# Substitutions in an antibody Fv against a DUF7674 protein

The target, a DUF7674 domain-containing protein from Paenibacillaceae: MDYEELINYLLIQFPSLKEEYLENEHMHGLPHCVYETILVPEIEVWCKTKNDNNLVKLSDFLEELLLSDDSKIKEVVNVSVLEPIVLGSKDIIPYLSRHLHEVSQQELDYWQKRYSINDN

The starting Fv: VH: EVKLVESGEGLVKPGGSLKLSCAASGFTLGSYYMSWVRQTPEKRLDWVAYIATGSSRTYYADTVKGRFTISRDNARNTLYLQMSSLKSEDTAMYYCTRENILMYVRYFDVWGTGTTVTVSS VL: DIVMTQSQKFMSTSVGDRVSVTCKASQNIRDDLAWYQQKSGQSPKVVIYSASTRESGVPDRFTGSGSGTDFTLTISNVQSEDLAEYFCHQGFIIASTFGGGTKLEIK

This is the structural model for those sequences.
Amino acid sequence: MDYEELINYLLIQFPSLKEEYLENEHMHGLPHCVYETILVPEIEVWCKTKNDNNLVKLSDFLEELLLSDDSKIKEVVNVSVLEPIVLGSKDIIPYLSRHLHEVSQQELDYWQKRYSINDN
Amino acid sequence: EVKLVESGEGLVKPGGSLKLSCAASGFTLGSYYMSWVRQTPEKRLDWVAYIATGSSRTYYADTVKGRFTISRDNARNTLYLQMSSLKSEDTAMYYCTRENILMYVRYFDVWGTGTTVTVSS
Amino acid sequence: DIVMTQSQKFMSTSVGDRVSVTCKASQNIRDDLAWYQQKSGQSPKVVIYSASTRESGVPDRFTGSGSGTDFTLTISNVQSEDLAEYFCHQGFIIASTFGGGTKLEIK
């Protein structure tokens, strides 16, 4: 799977996101924007409503992307999903972490450490 | 050729307002994280404002919070900085910058030509 | 804020020399440091990122080293076109900061 397929792959895995994507033409073709603006808010909702079915699918999805040989794919997950969660959604991290696989959890821990210096 | 060109230079009085523009060519501006960085007359470089892709998240230096607004128009491939309540310490050359993120390290890989803002009575 | 300190404002050198510009961070920033070169009348341009990685097109005589809090830009076999001001910059957090600059001059 290529960087150019990231938006399509997201919408195939989570068809419920398609309506918001189609209503926002300014995001078309911009994987960083779509993941940060559409996916991240839904992750927050899934964690707060304890939607474990979507969180299991999400955990598999994120792990697959982070195991990619393409650094641009890994950067979308890290910079447009995990970092925004650490900066703006810290309250969901304990519940989200229950579902994350090894590589995804390692990357989330990295971002938490990076910004924890500001707490001291 | 990748290029950033700022405009909107001006001489304003303290308390005044000014809007800067930055035209991007050779790349899709909406695909990149963008910033404004200013250089004071003493040559100090200060990061001013940062905007994520798609205009979803913005961040500001403490010295400009509540006074400056970063925005972008992806259809026009243009970045903006709306400045208000200007102070003499805002006098600087303002650069539009493109961020590159490689292995999660942020640095400014493209800088514009700069535009001058002077705040004095 | 993470304070970036370049203790030398000016350094004099001659063509062919080896010079080192230092930068110290007020806290551990790992290797999330970049070096920018600014020639008179021009915009800054990146020469080193990730502490030691050269930007494309930067000559091999530019080397970056260090991690954590102490960083060095070394220019071996200095050429006349290397005479500029050099700034370090942390990209460790979004609220990034720059060193005060070191101006490299020729005798």

The site is mostly helical, combining acidic residues (E36, E75, E83, E107), nonpolar ones (V79, P84, L87) and aromatics (Y110, W111, Y115) near the basic R114. All structures and binding effects here are computed, not measured.

Binder residues carry H: for the heavy chain or L: for the light, and target residues have no prefix. Numbering runs sequentially along each chain. Each candidate is built on the working design, the best so far, and replaces it only by ranking higher.

## H:S56→R and H:V105→W

What do two larger side chains accomplish? The ranking is essentially unchanged, so neither is kept. In CDR-H2, H:R56 rests against P41, whereas serine only grazed E36 and T37. In CDR-H3, neither H:V105 nor H:W105 steadily touches the target.

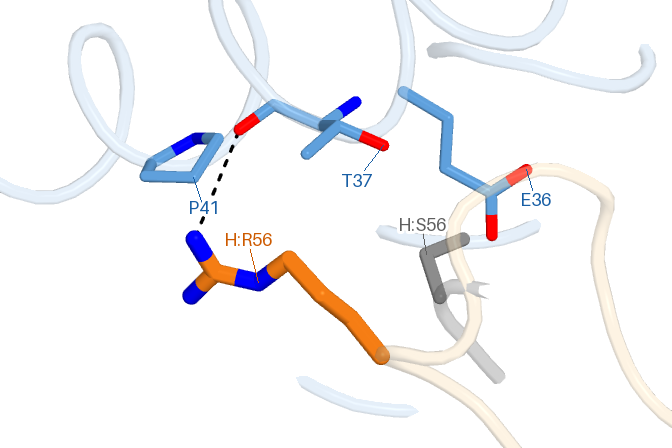
H:S56→R near E36, T37 and P41, with the old side chain gray, the new orange and target residues blue. Each close-up shows one of several predicted models, with close polar atoms joined by dashes; the discussion ignores those that don't recur across predictions.

## H:S31→A and L:D32→N

What if CDR-H1 loses a hydroxyl and CDR-L1 a charge? This candidate ranks higher and becomes the working design. L:N32 replaces a salt bridge to R114 with a hydrogen bond, while H:A31, like serine, only brushes target L30. Elsewhere, H:Y104 moves its hydrogen bond from N78 to E107, and H:M103 settles against K74 and E75. That rearrangement may help, but neither substitution can be credited alone.

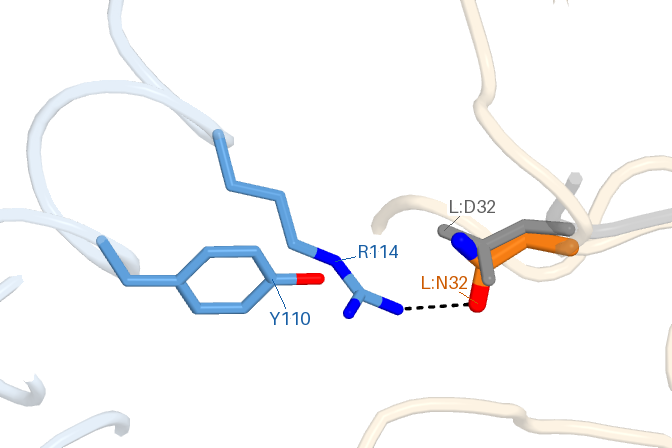
L:D32→N beside Y110 and R114.

## H:Y104→R and L:N32→A

How does arginine in CDR-H3 fare with alanine in CDR-L1? The pair ranks lower. H:R104 forms a salt bridge with E107 and still lies against Y110 and W111, but L:A32 cannot keep the hydrogen bond to R114. L:G91 also loses its backbone bond there, and these losses may outweigh the new bridge.

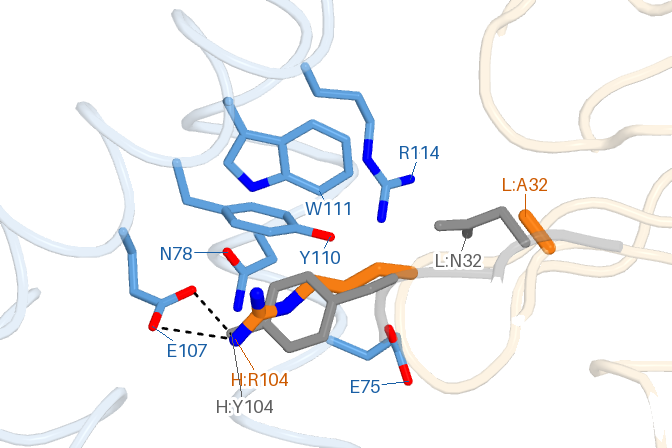
H:Y104→R and L:N32→A with E107, Y110, W111 and R114.

## H:R106→E and L:I93→F

What follows a charge reversal in CDR-H3 and a new ring in CDR-L3? The candidate ranks far worse. H:R106 had paired with E83, and L:I93 had touched Y115 and N118. The variant cannot be placed reliably, so repulsion between H:E106 and E83 is only a plausible explanation.

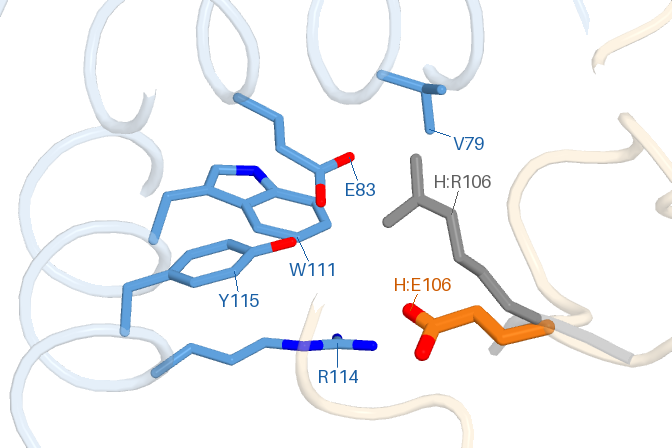
H:R106→E laid onto the earlier design's pose, near E83, R114 and Y115.

## H:R57→N

Can a neutral amide stand in for this CDR-H2 arginine? The substitution is predicted to destabilize the complex. Arginine formed a salt bridge with E36 and reached P84. The shorter asparagine hydrogen-bonds to E36 but loses P84, suggesting that both charge and reach matter.

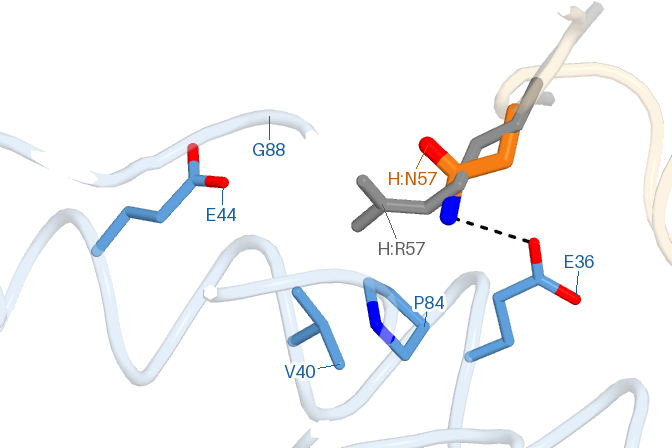
H:R57→N near E36 and P84.

## L:I94→R

Does a positive charge suit this CDR-L3 position? It is inferior by the score. L:R94 gains a salt bridge to E83 but gives up isoleucine's contact with L87 and backbone hydrogen bond to Y115. Since H:R106 already pairs with E83, a second partner may add too little to compensate.

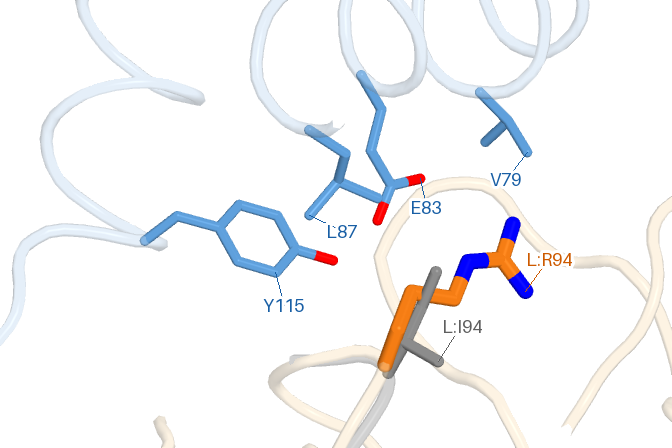
L:I94→R among E83, L87 and Y115.

## H:V105→D and H:R106→G

What happens when CDR-H3 takes an aspartate and a glycine? The result ranks far lower, with no dependable binding geometry. H:V105 had no lasting target contact, so removing the bridge from H:R106 to E83 is the likelier cause, although the added acid or flexibility could contribute.

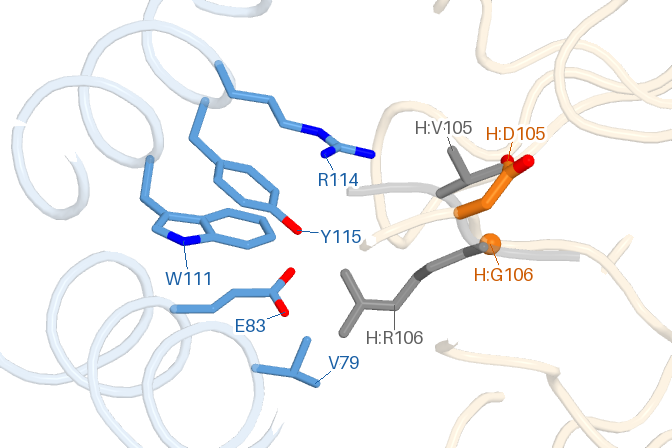
H:V105→D and H:R106→G with V79, E83 and R114.

## H:Y33→F and H:A52→S

What if CDR-H1 gives up a hydroxyl and CDR-H2 gains one? The pair is predicted to stabilize the complex, and both are kept. H:F33 loses tyrosine's hydrogen bonds to E36 and S80 but sits against target H32 and V79. H:S52 now hydrogen-bonds to E36, which alanine scarcely reached, so the two substitutions may complement each other.

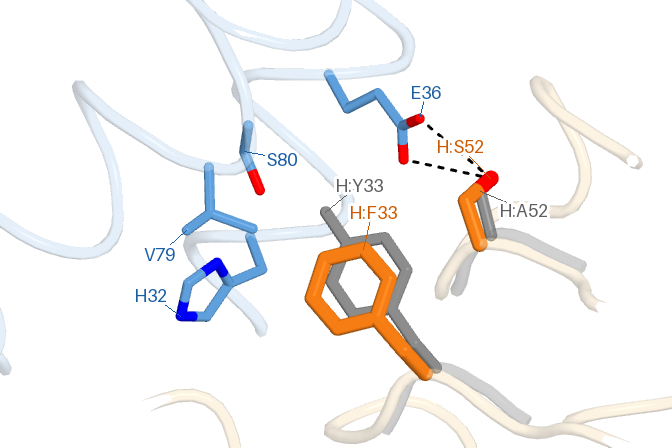
H:Y33→F and H:A52→S with target H32, E36, V79 and S80.

## H:T53→L and H:M103→I

How do branched hydrocarbons fare in CDR-H2 and CDR-H3? They are far inferior by the score. H:L53 touches target H32 and C33 but lacks threonine's hydrogen bond to the C33 backbone. H:I103 keeps contact with K74 and E75 and adds N78. The missing bond may be costly, or isoleucine's branching may strain the loop.

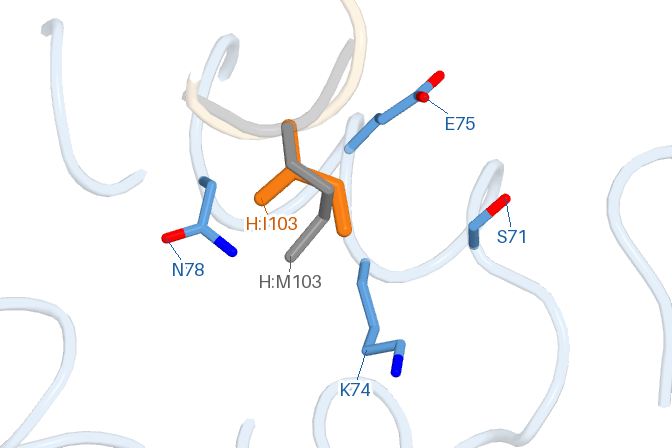
H:M103→I beside K74, E75 and N78.

## L:R30→E

What does reversing this CDR-L1 charge do? The candidate ranks better and is carried forward. Arginine simply leaned on Y110, whereas glutamate keeps that contact and adds a hydrogen bond, the probable source of the gain.

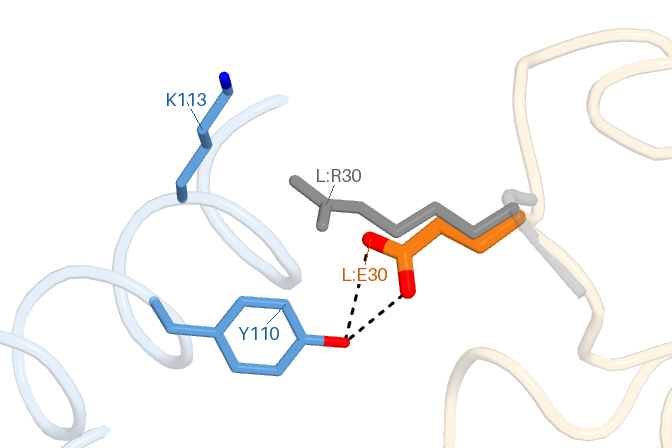
L:R30→E near Y110 and K113.

## H:Y104→F and L:N32→D

What if the CDR-H3 tyrosine loses its hydroxyl while the CDR-L1 aspartate returns? The pair is predicted to destabilize the complex greatly. H:F104 leaves E107, Y110 and W111 for K74, E75 and N78, suggesting that the hydroxyl helped position the ring. New salt bridges from L:D32 and L:E30 to R114 do not rescue the candidate.

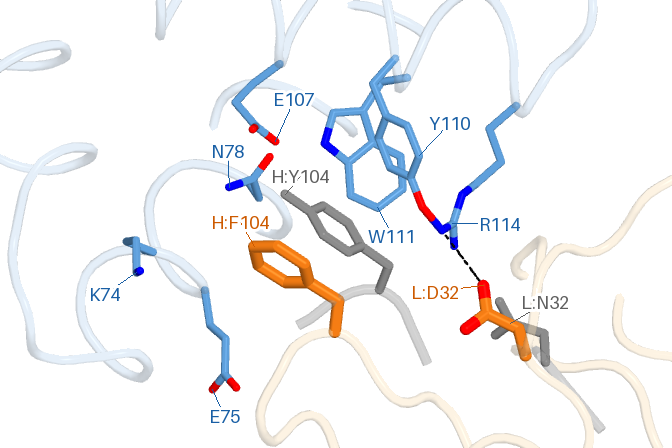
H:Y104→F and L:N32→D with E75, N78, E107, W111 and R114.

## H:M103→G and L:I93→L

How does glycine in CDR-H3 combine with leucine in CDR-L3? The combination is superior by the score and joins the working design. H:G103 sheds methionine's contacts with S71 and K74 but retains the backbone bond to E75, which H:I101 now also touches. L:L93 lies against R114 as well as Y115. Either substitution could account for the gain.

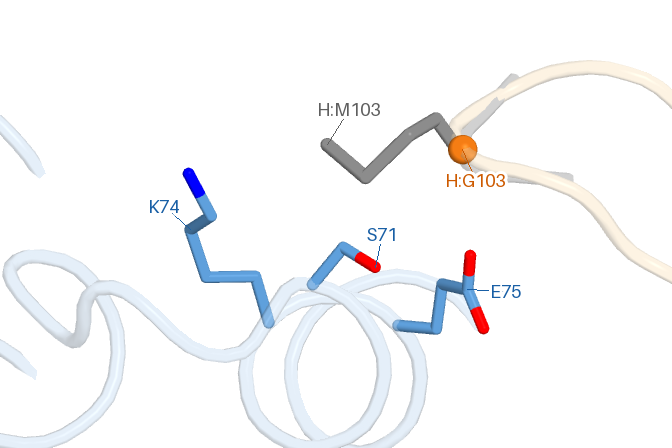
H:M103→G beside S71, K74 and E75.

## H:R106→H

Can histidine take this CDR-H3 arginine's place? It ranks far worse. Shorter and mostly neutral, it hardly reaches E83, and the salt bridge disappears. H:Y104 also shifts from E107 and Y110 toward N78. The bridge appears well worth arginine's closeness to the like-charged R114.

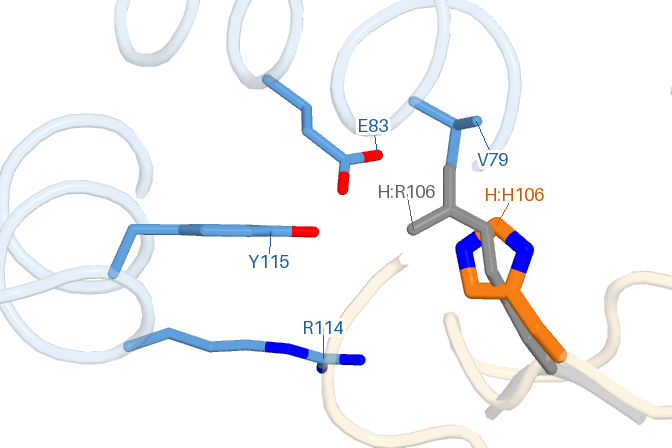
H:R106→H near E83 and R114.

## H:Y104→P

What does proline do within CDR-H3? It is predicted to destabilize the complex severely. Tyrosine engaged E107, Y110, W111 and R114, while proline holds no steady contact. Losing that network probably explains the drop, and proline may also distort the loop.

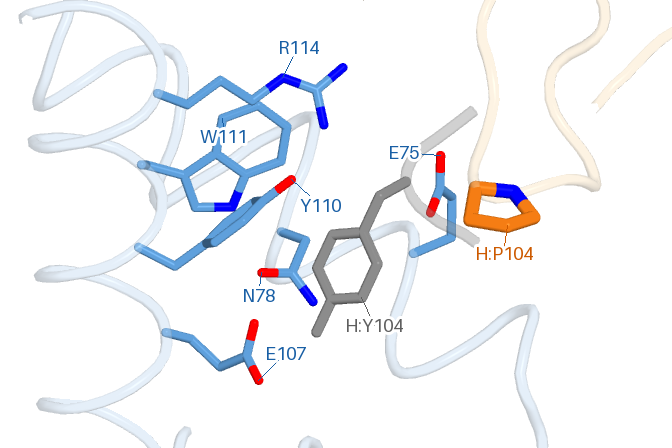
H:Y104→P with E107, Y110, W111 and R114.

## H:I101→F and L:E30→D

What comes of a larger CDR-H3 residue and a shorter CDR-L1 acid? The candidate ranks lower. H:F101 meets E75 and V79, as isoleucine did, but L:D30 loses the hydrogen bond to Y110 and only skims it. The shorter reach is a likely cause, though it is not tested alone.

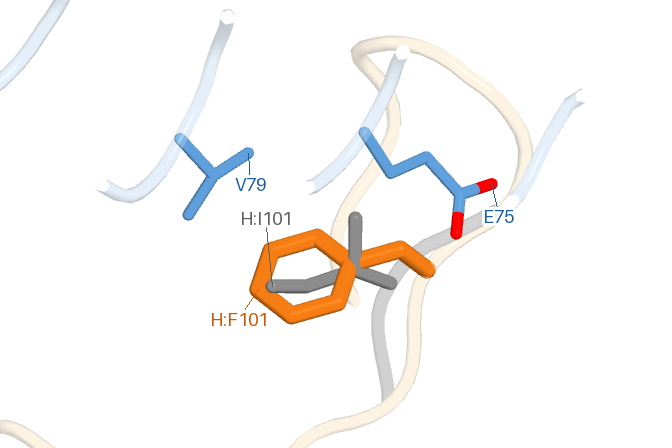
H:I101→F beside E75 and V79.

## H:G54→T and H:G103→K

What if glycines in CDR-H2 and CDR-H3 acquire side chains? The pair ranks far lower. H:T54 adds a hydrogen bond to T37, and H:K103 keeps the backbone bond to E75. However, H:T53 loses its bond to C33, H:S56 its bond to E36, and H:F33 its contact with target H32. The added bulk may displace these neighbors.

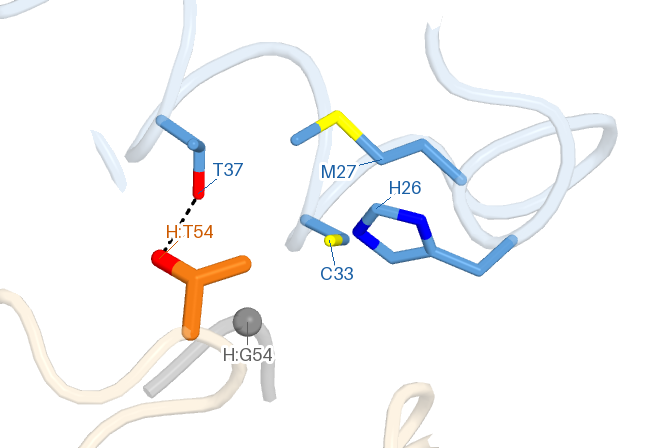
H:G54→T near C33 and T37.

## H:R57→Y and H:Y104→E

How do tyrosine in CDR-H2 and glutamate in CDR-H3 perform? Together they are far inferior by the score. H:Y57 still touches E36 and P84 but forms no salt bridge. H:E104 keeps W111 and R114 and bonds to N78, yet loses Y110 and E107, perhaps repelled by the latter's charge.

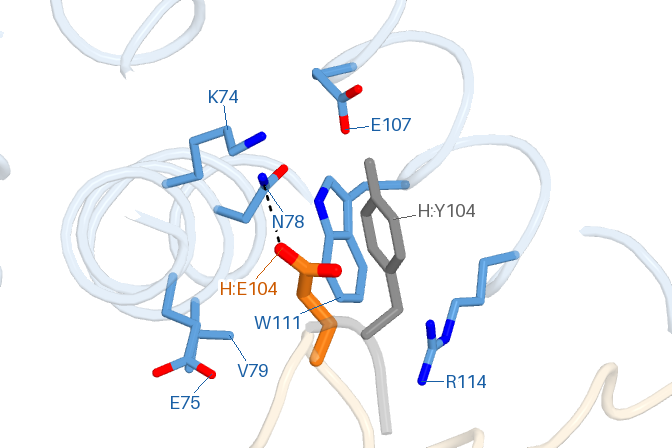
H:Y104→E with N78, E107, W111 and R114.

## The resulting design

The best design carries H:S31→A, H:Y33→F, H:A52→S, H:M103→G, L:R30→E, L:D32→N and L:I93→L. It ranks far higher than the start, and its interface is predicted with confidence.

Its sequence: VH: EVKLVESGEGLVKPGGSLKLSCAASGFTLGAYFMSWVRQTPEKRLDWVAYISTGSSRTYYADTVKGRFTISRDNARNTLYLQMSSLKSEDTAMYYCTRENILGYVRYFDVWGTGTTVTVSS VL: DIVMTQSQKFMSTSVGDRVSVTCKASQNIEDNLAWYQQKSGQSPKVVIYSASTRESGVPDRFTGSGSGTDFTLTISNVQSEDLAEYFCHQGFLIASTFGGGTKLEIK

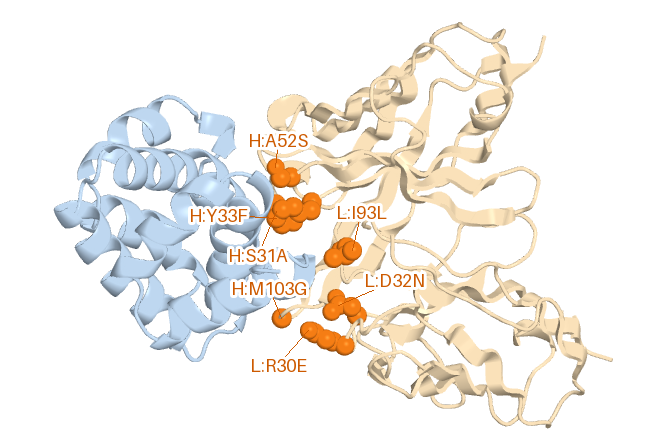
The whole final complex, with the target pale blue, the binder pale orange and side chains that differ from the start as orange spheres.

## What this target wants

The predictions favor long, positive side chains facing two target acids: H:R106 at E83 and H:R57 at E36. They also favor H:Y104, whose hydroxyl reaches E107 while its ring meets Y110 and W111. On the light chain, they prefer an acid long enough to bond with Y110, L:E30, and the nonpolar L:I94 over arginine.

Evidence from paired substitutions is less certain. It supports the aromatic H:F33 against V79, small hydrogen-bond donors at H:S52 and H:T53, glycines at H:G54 and H:G103, and neutral L:N32 and L:L93 near R114.

The predictions argue against replacing H:R57, H:Y104 or H:R106, crowding CDR-H2 near C33, or trading established contacts for a new salt bridge. Several candidates gain such a bridge and still rank lower.